The target is acyl carrier protein from Gammaproteobacteria.

Target sequence: MNYSEEIKAYICKELAPDVSPEILPNDCNLLKTGVIDSLSLVRLVAWLENEYDIPTGDLEIAPADFSSVISINEFINKHSAVMA

Starting nanobody (the binder, numbered sequentially along its chain): QVQLVESGGRLVQTGGSLRLSCAASGDVFSIRAEGWFRQAPGKEREFVAAISRSDGSTYYADSVAGRFTISRDNAKNTVALQMNSLKPEDTAIYYCAALTKDSSGNYSLYWGQGTQVTVSS

The two are predicted to dock like this:
Amino acid sequence: MNYSEEIKAYICKELAPDVSPEILPNDCNLLKTGVIDSLSLVRLVAWLENEYDIPTGDLEIAPADFSSVISINEFINKHSAVMA
Amino acid sequence: QVQLVESGGRLVQTGGSLRLSCAASGDVFSIRAEGWFRQAPGKEREFVAAISRSDGSTYYADSVAGRFTISRDNAKNTVALQMNSLKPEDTAIYYCAALTKDSSGNYSLYWGQGTQVTVSS
């Protein structure tokens, strides 16, 4: 599944309101550019757990899993209990 | 492996104040940030506040900004949420969360069991 639009909408609305979804590239490194940080990562992981029914308490999450919208989308597809 | 235990939830009057506490145990040096979330009956769990371990910076949801204060006591490994000017809309189970980073650089998110806050009108 391609969740990129939902992921961008959440990031830009809740975590980085100064960034427009139209200008956020799917391959932008979110951690290195400072679009997300440790505070926003708490929120992002909690949101992913709730929205996609991902059991994050049983998972180790690599920094690469959150490095971009593409990586987050791949993480969702790998671990989501919510299937289409 | 981090365990979180919330305490302090109780019934309070509208306009009242309440202080919640979250005690962390286990691998507490791996914690990078702590947060509070809440869930009211029939609603999705929502973000309330978070605090960074690295520089102490904080962030609040718009609905609680100016009324709630998150703080951290490093000596006791506790995080507190001071809630002032409470409203019936603040009624919820409040959950403490901790984001950890292990020696391999991997993140995990841990949750407490929750503490009930009820604000009467």

All structures and binding effects described here were predicted by computation, not measured.

Trial 1 made the substitution A33V in the binder's CDR1, and predicted binding was reduced. A33 had rested against target S38, but the valine variant could not be placed reliably on the target, leaving the cause unclear. The starting nanobody remained the template, the best design so far and the basis for the next trial.

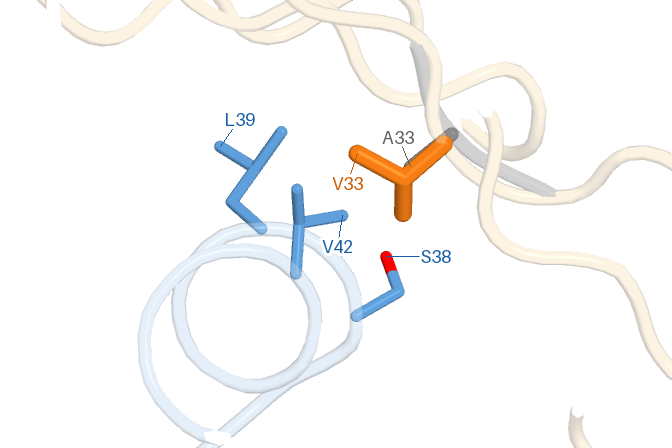
A33V overlaid on the template's pose near target S38, L39 and V42, with the old side chain gray, the new one orange and target residues blue. The close-ups each come from a single predicted structure, whose polar contacts are dashed; the text goes by what most predictions agree on, which may be fewer bonds.

In trial 2, Y107P in CDR3 was predicted to impair binding severely. Y107 had lain against target L41 and P63 and formed a backbone-to-backbone hydrogen bond with target I61. The variant had no dependable pose, but proline lacks both an aromatic ring and a backbone NH, so it plausibly disrupted the packing and the pairing alike.

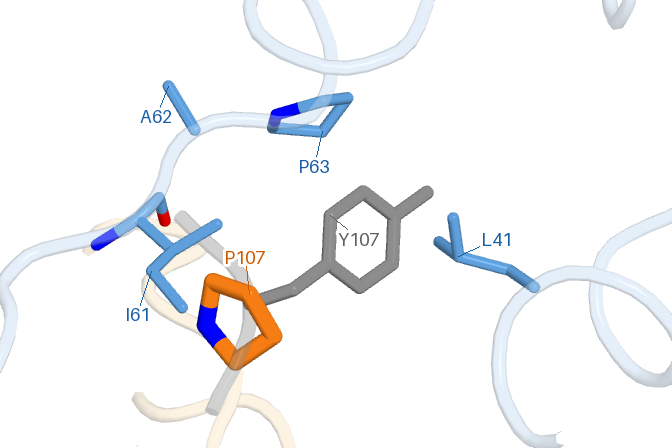
Y107P with target L41, I61, A62 and P63.

Trial 3 combined A50Q and Y59H in CDR2 with L99W and G105P in CDR3, and predicted binding fell sharply. In the template, L99 met target L41 and V42, Y59 met target R43, and A50 and G105 only grazed the target. A bulky tryptophan or a loop-stiffening proline may have fitted poorly, but with the pose uncertain, no single substitution could be blamed.

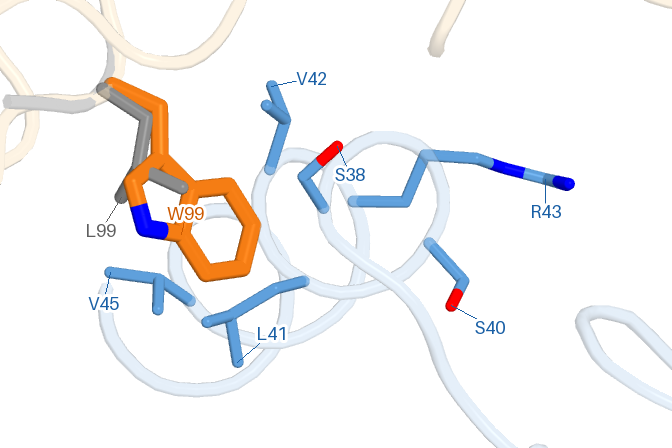
L99W overlaid on the template's pose near target L41, V42 and V45.

Trial 4 introduced Y59E in CDR2, which improved predicted binding. Tyrosine had simply leaned on target R43, whereas glutamate formed a salt bridge with it and also contacted target L39. Pairing the arginine with an opposite charge was the likely benefit. This variant became the template.

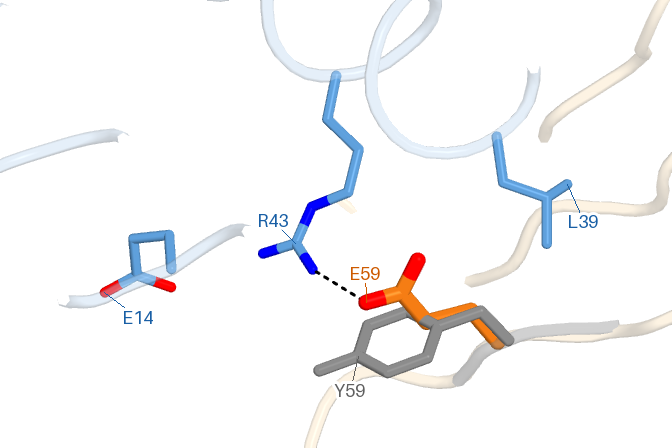
Y59E with target E14, L39 and R43.

With Y107R in CDR3, trial 5 greatly reduced predicted binding. Arginine preserved the contact with target L41 and the backbone hydrogen bond to target I61, but lost target P63. The backbone bond was evidently not enough: a flexible, charged side chain seemed a poor replacement for a flat ring between these nonpolar residues.

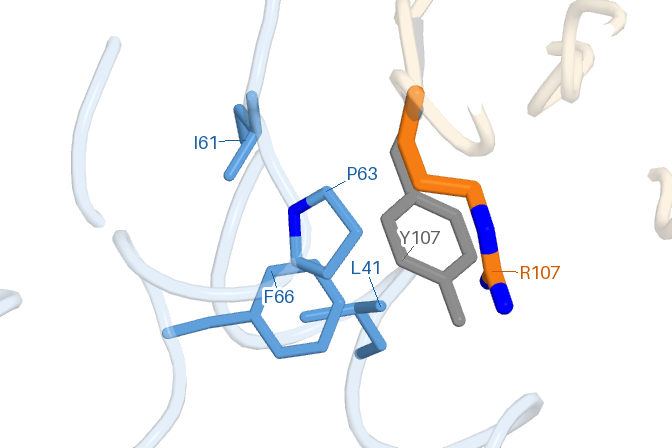
Y107R with target L41, I61, P63 and F66.

Trial 6 paired S104R and N106L in CDR3 and was predicted to improve binding. S104 had made no consistent contact, while R104 reached target E60 to form a salt bridge. L106 gave up the asparagine's hydrogen bond to E60 but stayed against that residue and added contact with target A62. The charge pair, the nonpolar contact or both could have helped, and both substitutions entered the template.

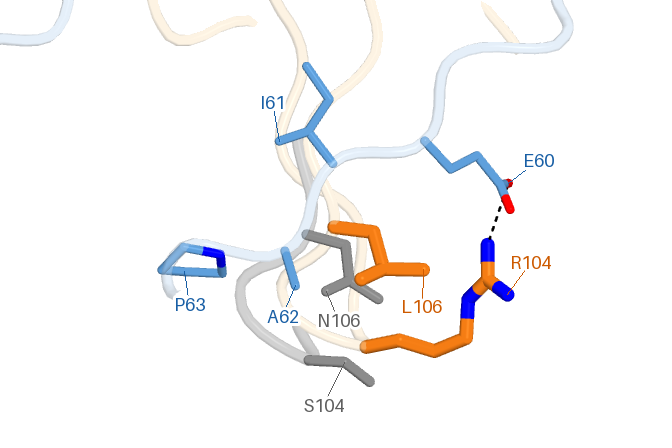
S104R and N106L with target E60, I61, A62 and P63.

Trial 7 restored the CDR2 tyrosine through E59Y, and predicted binding dropped steeply. Tyrosine contacted target L39 and R43 but could not replace the salt bridge to R43. Together with trial 4, this suggested that charge mattered more than bulk here, and E59 stayed.

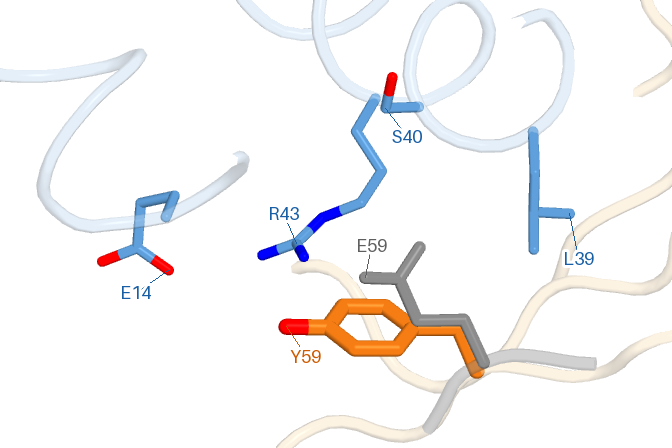
E59Y with target L39, S40 and R43.

In trial 8, A33V in CDR1, S57N in CDR2, and Y107P and L109S in CDR3 greatly reduced predicted binding. A33 and S57 had been marginal contacts, whereas L109 had covered target V45 and A46, a nonpolar patch that a small, polar serine would be expected to suit poorly. No reliable pose emerged. Since Y107P had been damaging alone, it might have accounted for the whole loss.

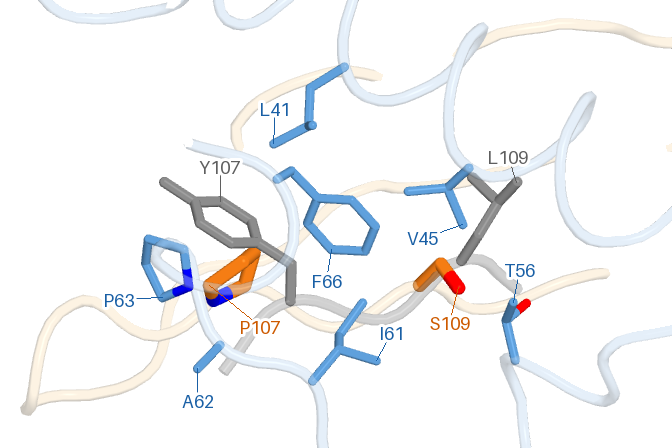
Y107P and L109S with target L41, V45, I61 and P63.

Trial 9 tested R32H in CDR1 with D102N in CDR3, leaving predicted binding essentially unchanged. H32 settled against target S38, where arginine had made no lasting contact. N102 replaced a negative charge near the likewise negative target E60 with a hydrogen bond to it. Binder L106 also gained contact with target I61, and binder W111 with target E49. These favorable-looking contacts brought no clear gain, and the pair was not adopted.

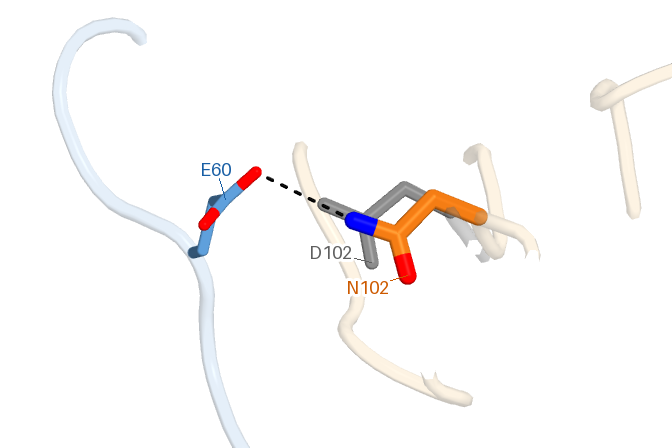
D102N with target E60.

Trial 10 brought together S52R in CDR2 and L106I, Y107R and L109E in CDR3, with a large reduction in predicted binding. The template's S52 had contacted target L39, and its L106, Y107 and L109 had covered largely nonpolar surface. The variant's placement was too uncertain to read contacts from. Y107R was already a known liability, and E109 may have added another by putting a charge against target V45 and A46.

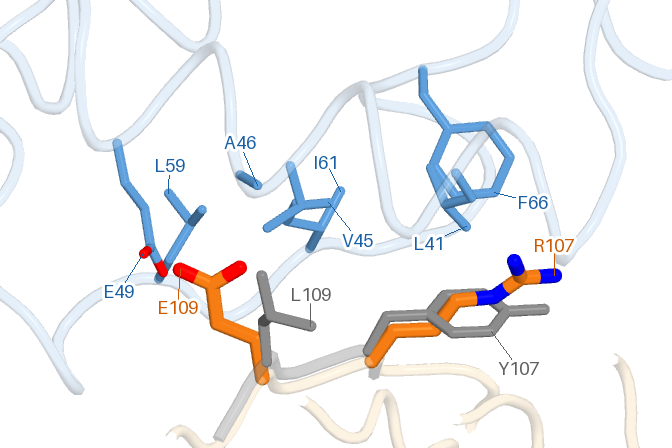
Y107R and L109E overlaid on the template's pose near target L41, V45, A46 and I61.

When trial 11 returned to A33V in CDR1, now on the updated template, predicted binding was about the same. Valine made fuller contact with target S38 and V42, which alanine had only brushed, but binder framework residue F37 lost its contact with V42. The changes may have offset each other, and A33 was kept. The contrast with trial 1 suggested that this substitution's effect depended on the surrounding sequence.

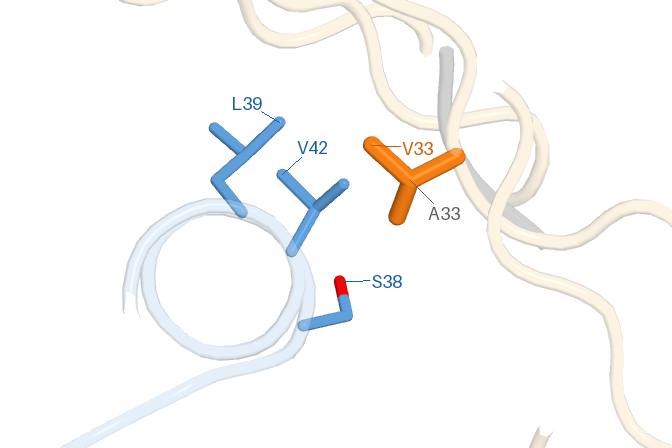
A33V with target S38, L39 and V42.

In trial 12, I51L in CDR2 left predicted binding effectively unchanged. Isoleucine and leucine both merely skimmed target L39, so exchanging these similar side chains probably altered little at the interface. The template kept I51.

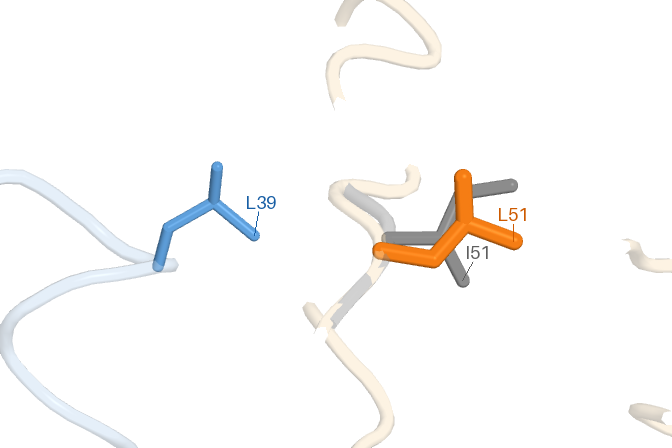
I51L with target L39.

Trial 13 combined I51M, S52N and S57H in CDR2 with S108M in CDR3, and predicted binding held roughly steady. N52 kept the contact with target L39 and added hydrogen bonds to its backbone and to target D37, while M51 and H57 remained peripheral. M108 traded serine's hydrogen bond to the backbone of target L59 for contact with target D58. Elsewhere, binder A50 and E59 gained contact with L39, and binder R45 gained a backbone hydrogen bond with target N50. The lost serine bond may have offset these additions, and none of the substitutions was carried forward.

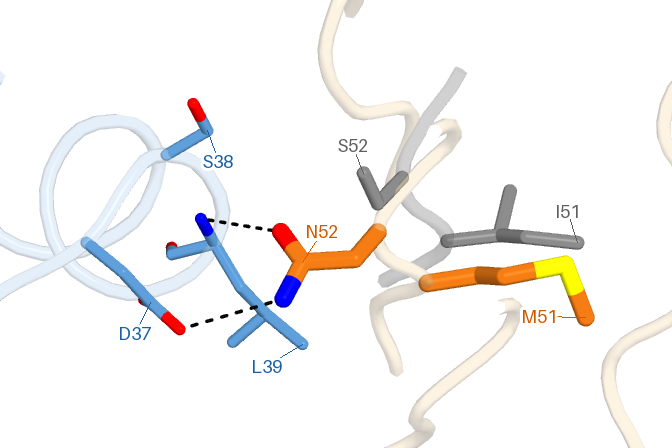
S52N and I51M with target D37, S38 and L39.

Trial 14 made S57A in CDR2 and G105A, L106Q and Y107F in CDR3, a set predicted to impair binding. A57 remained marginal, A105 pressed more closely against target P63, and F107 retained the tyrosine's contacts. Q106 still met target E60 and A62 and added a hydrogen bond to the A62 backbone. These contacts did not explain the decline; losing glycine's flexibility, leucine's nonpolar character or tyrosine's hydroxyl were all possible causes.

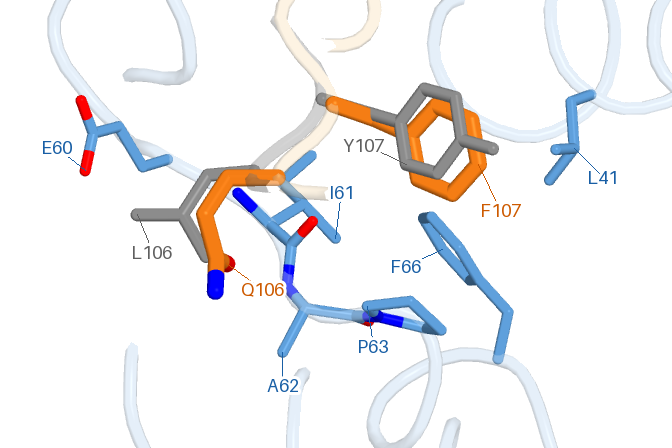
Y107F and L106Q with target L41, E60, I61, A62 and P63.

Predicted binding was also reduced in trial 15, by L99F in CDR3. Phenylalanine met target L41 and V42 just as leucine had, and binder Y107 gained contact with target I61. No lost contact accounted for the result, though the larger, rigid ring may have fitted less well. L99 was retained.

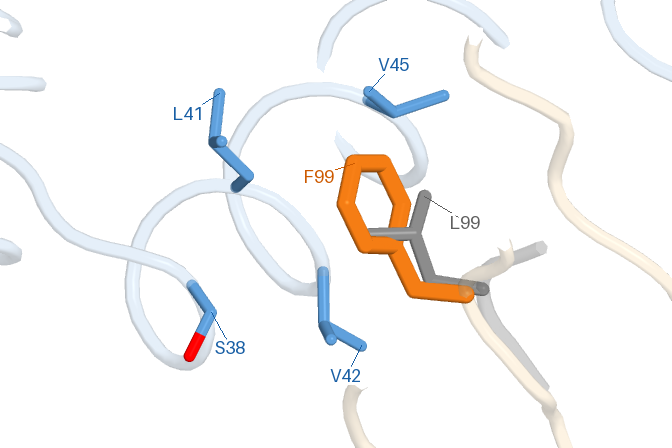
L99F with target S38, L41, V42 and V45.

Trial 16 joined S30D, R32H and A33V in CDR1 with D102N in CDR3, and predicted binding improved. H32 contacted target S38, V33 met target S38 and V42, and N102 hydrogen-bonded to target E60. As in earlier trials, binder L106 gained target I61 and binder F37 lost V42. Position 30 made no stable contact as either serine or aspartate. The R32H and D102N pair had been neutral on this template, as had A33V, so the gain could have come from combining them, from an indirect effect of S30D, or both. All four were adopted.

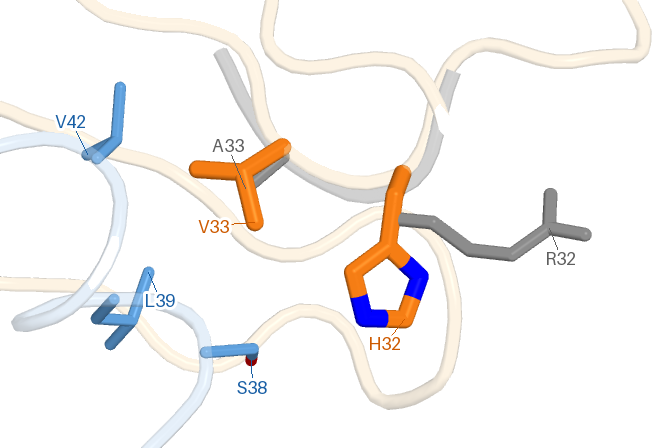
A33V and R32H with target S38, L39 and V42.

This was the best design overall, carrying S30D, R32H, A33V, Y59E, D102N, S104R and N106L. Its predicted binding was greatly improved over the starting nanobody, and its interface was modelled with moderate confidence.

Final sequence: QVQLVESGGRLVQTGGSLRLSCAASGDVFDIHVEGWFRQAPGKEREFVAAISRSDGSTEYADSVAGRFTISRDNAKNTVALQMNSLKPEDTAIYYCAALTKNSRGLYSLYWGQGTQVTVSS

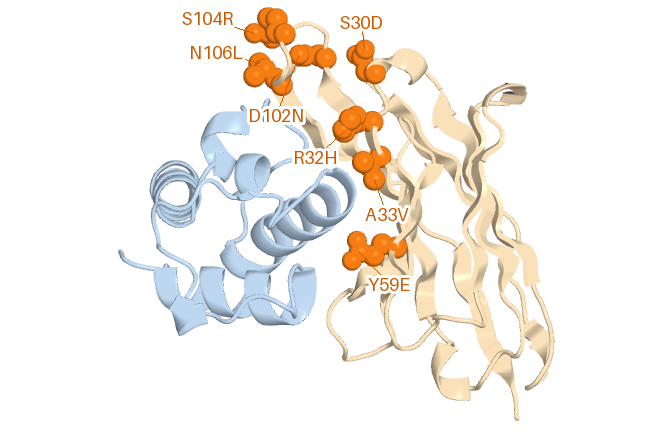
The whole final complex, with the target pale blue, the binder pale orange and side chains that differ from the start as orange spheres.

Against this target, the predictions favored nonpolar coverage of the helical surface, flanked by complementary charges. The clearest preferences were for glutamate at binder position 59, opposite target R43, and for Y107, with its ring against target L41 and P63 and its backbone paired with target I61. Leucine suited position 99, against target L41 and V42. Around target E60, the favored design offered a positive R104, a neutral N102 and a nonpolar L106, while H32 and V33 covered target S38, although these gains arose only in combinations.

Binder L109 against target V45 and A46 completed the nonpolar coverage, supported by framework F37, F47 and W111 and by a salt bridge from binder R45 to target E49. None of these was varied alone. The predictions argued against proline or arginine at binder position 107, tyrosine at 59 and phenylalanine at 99, and against assuming that extra contacts mean stronger binding.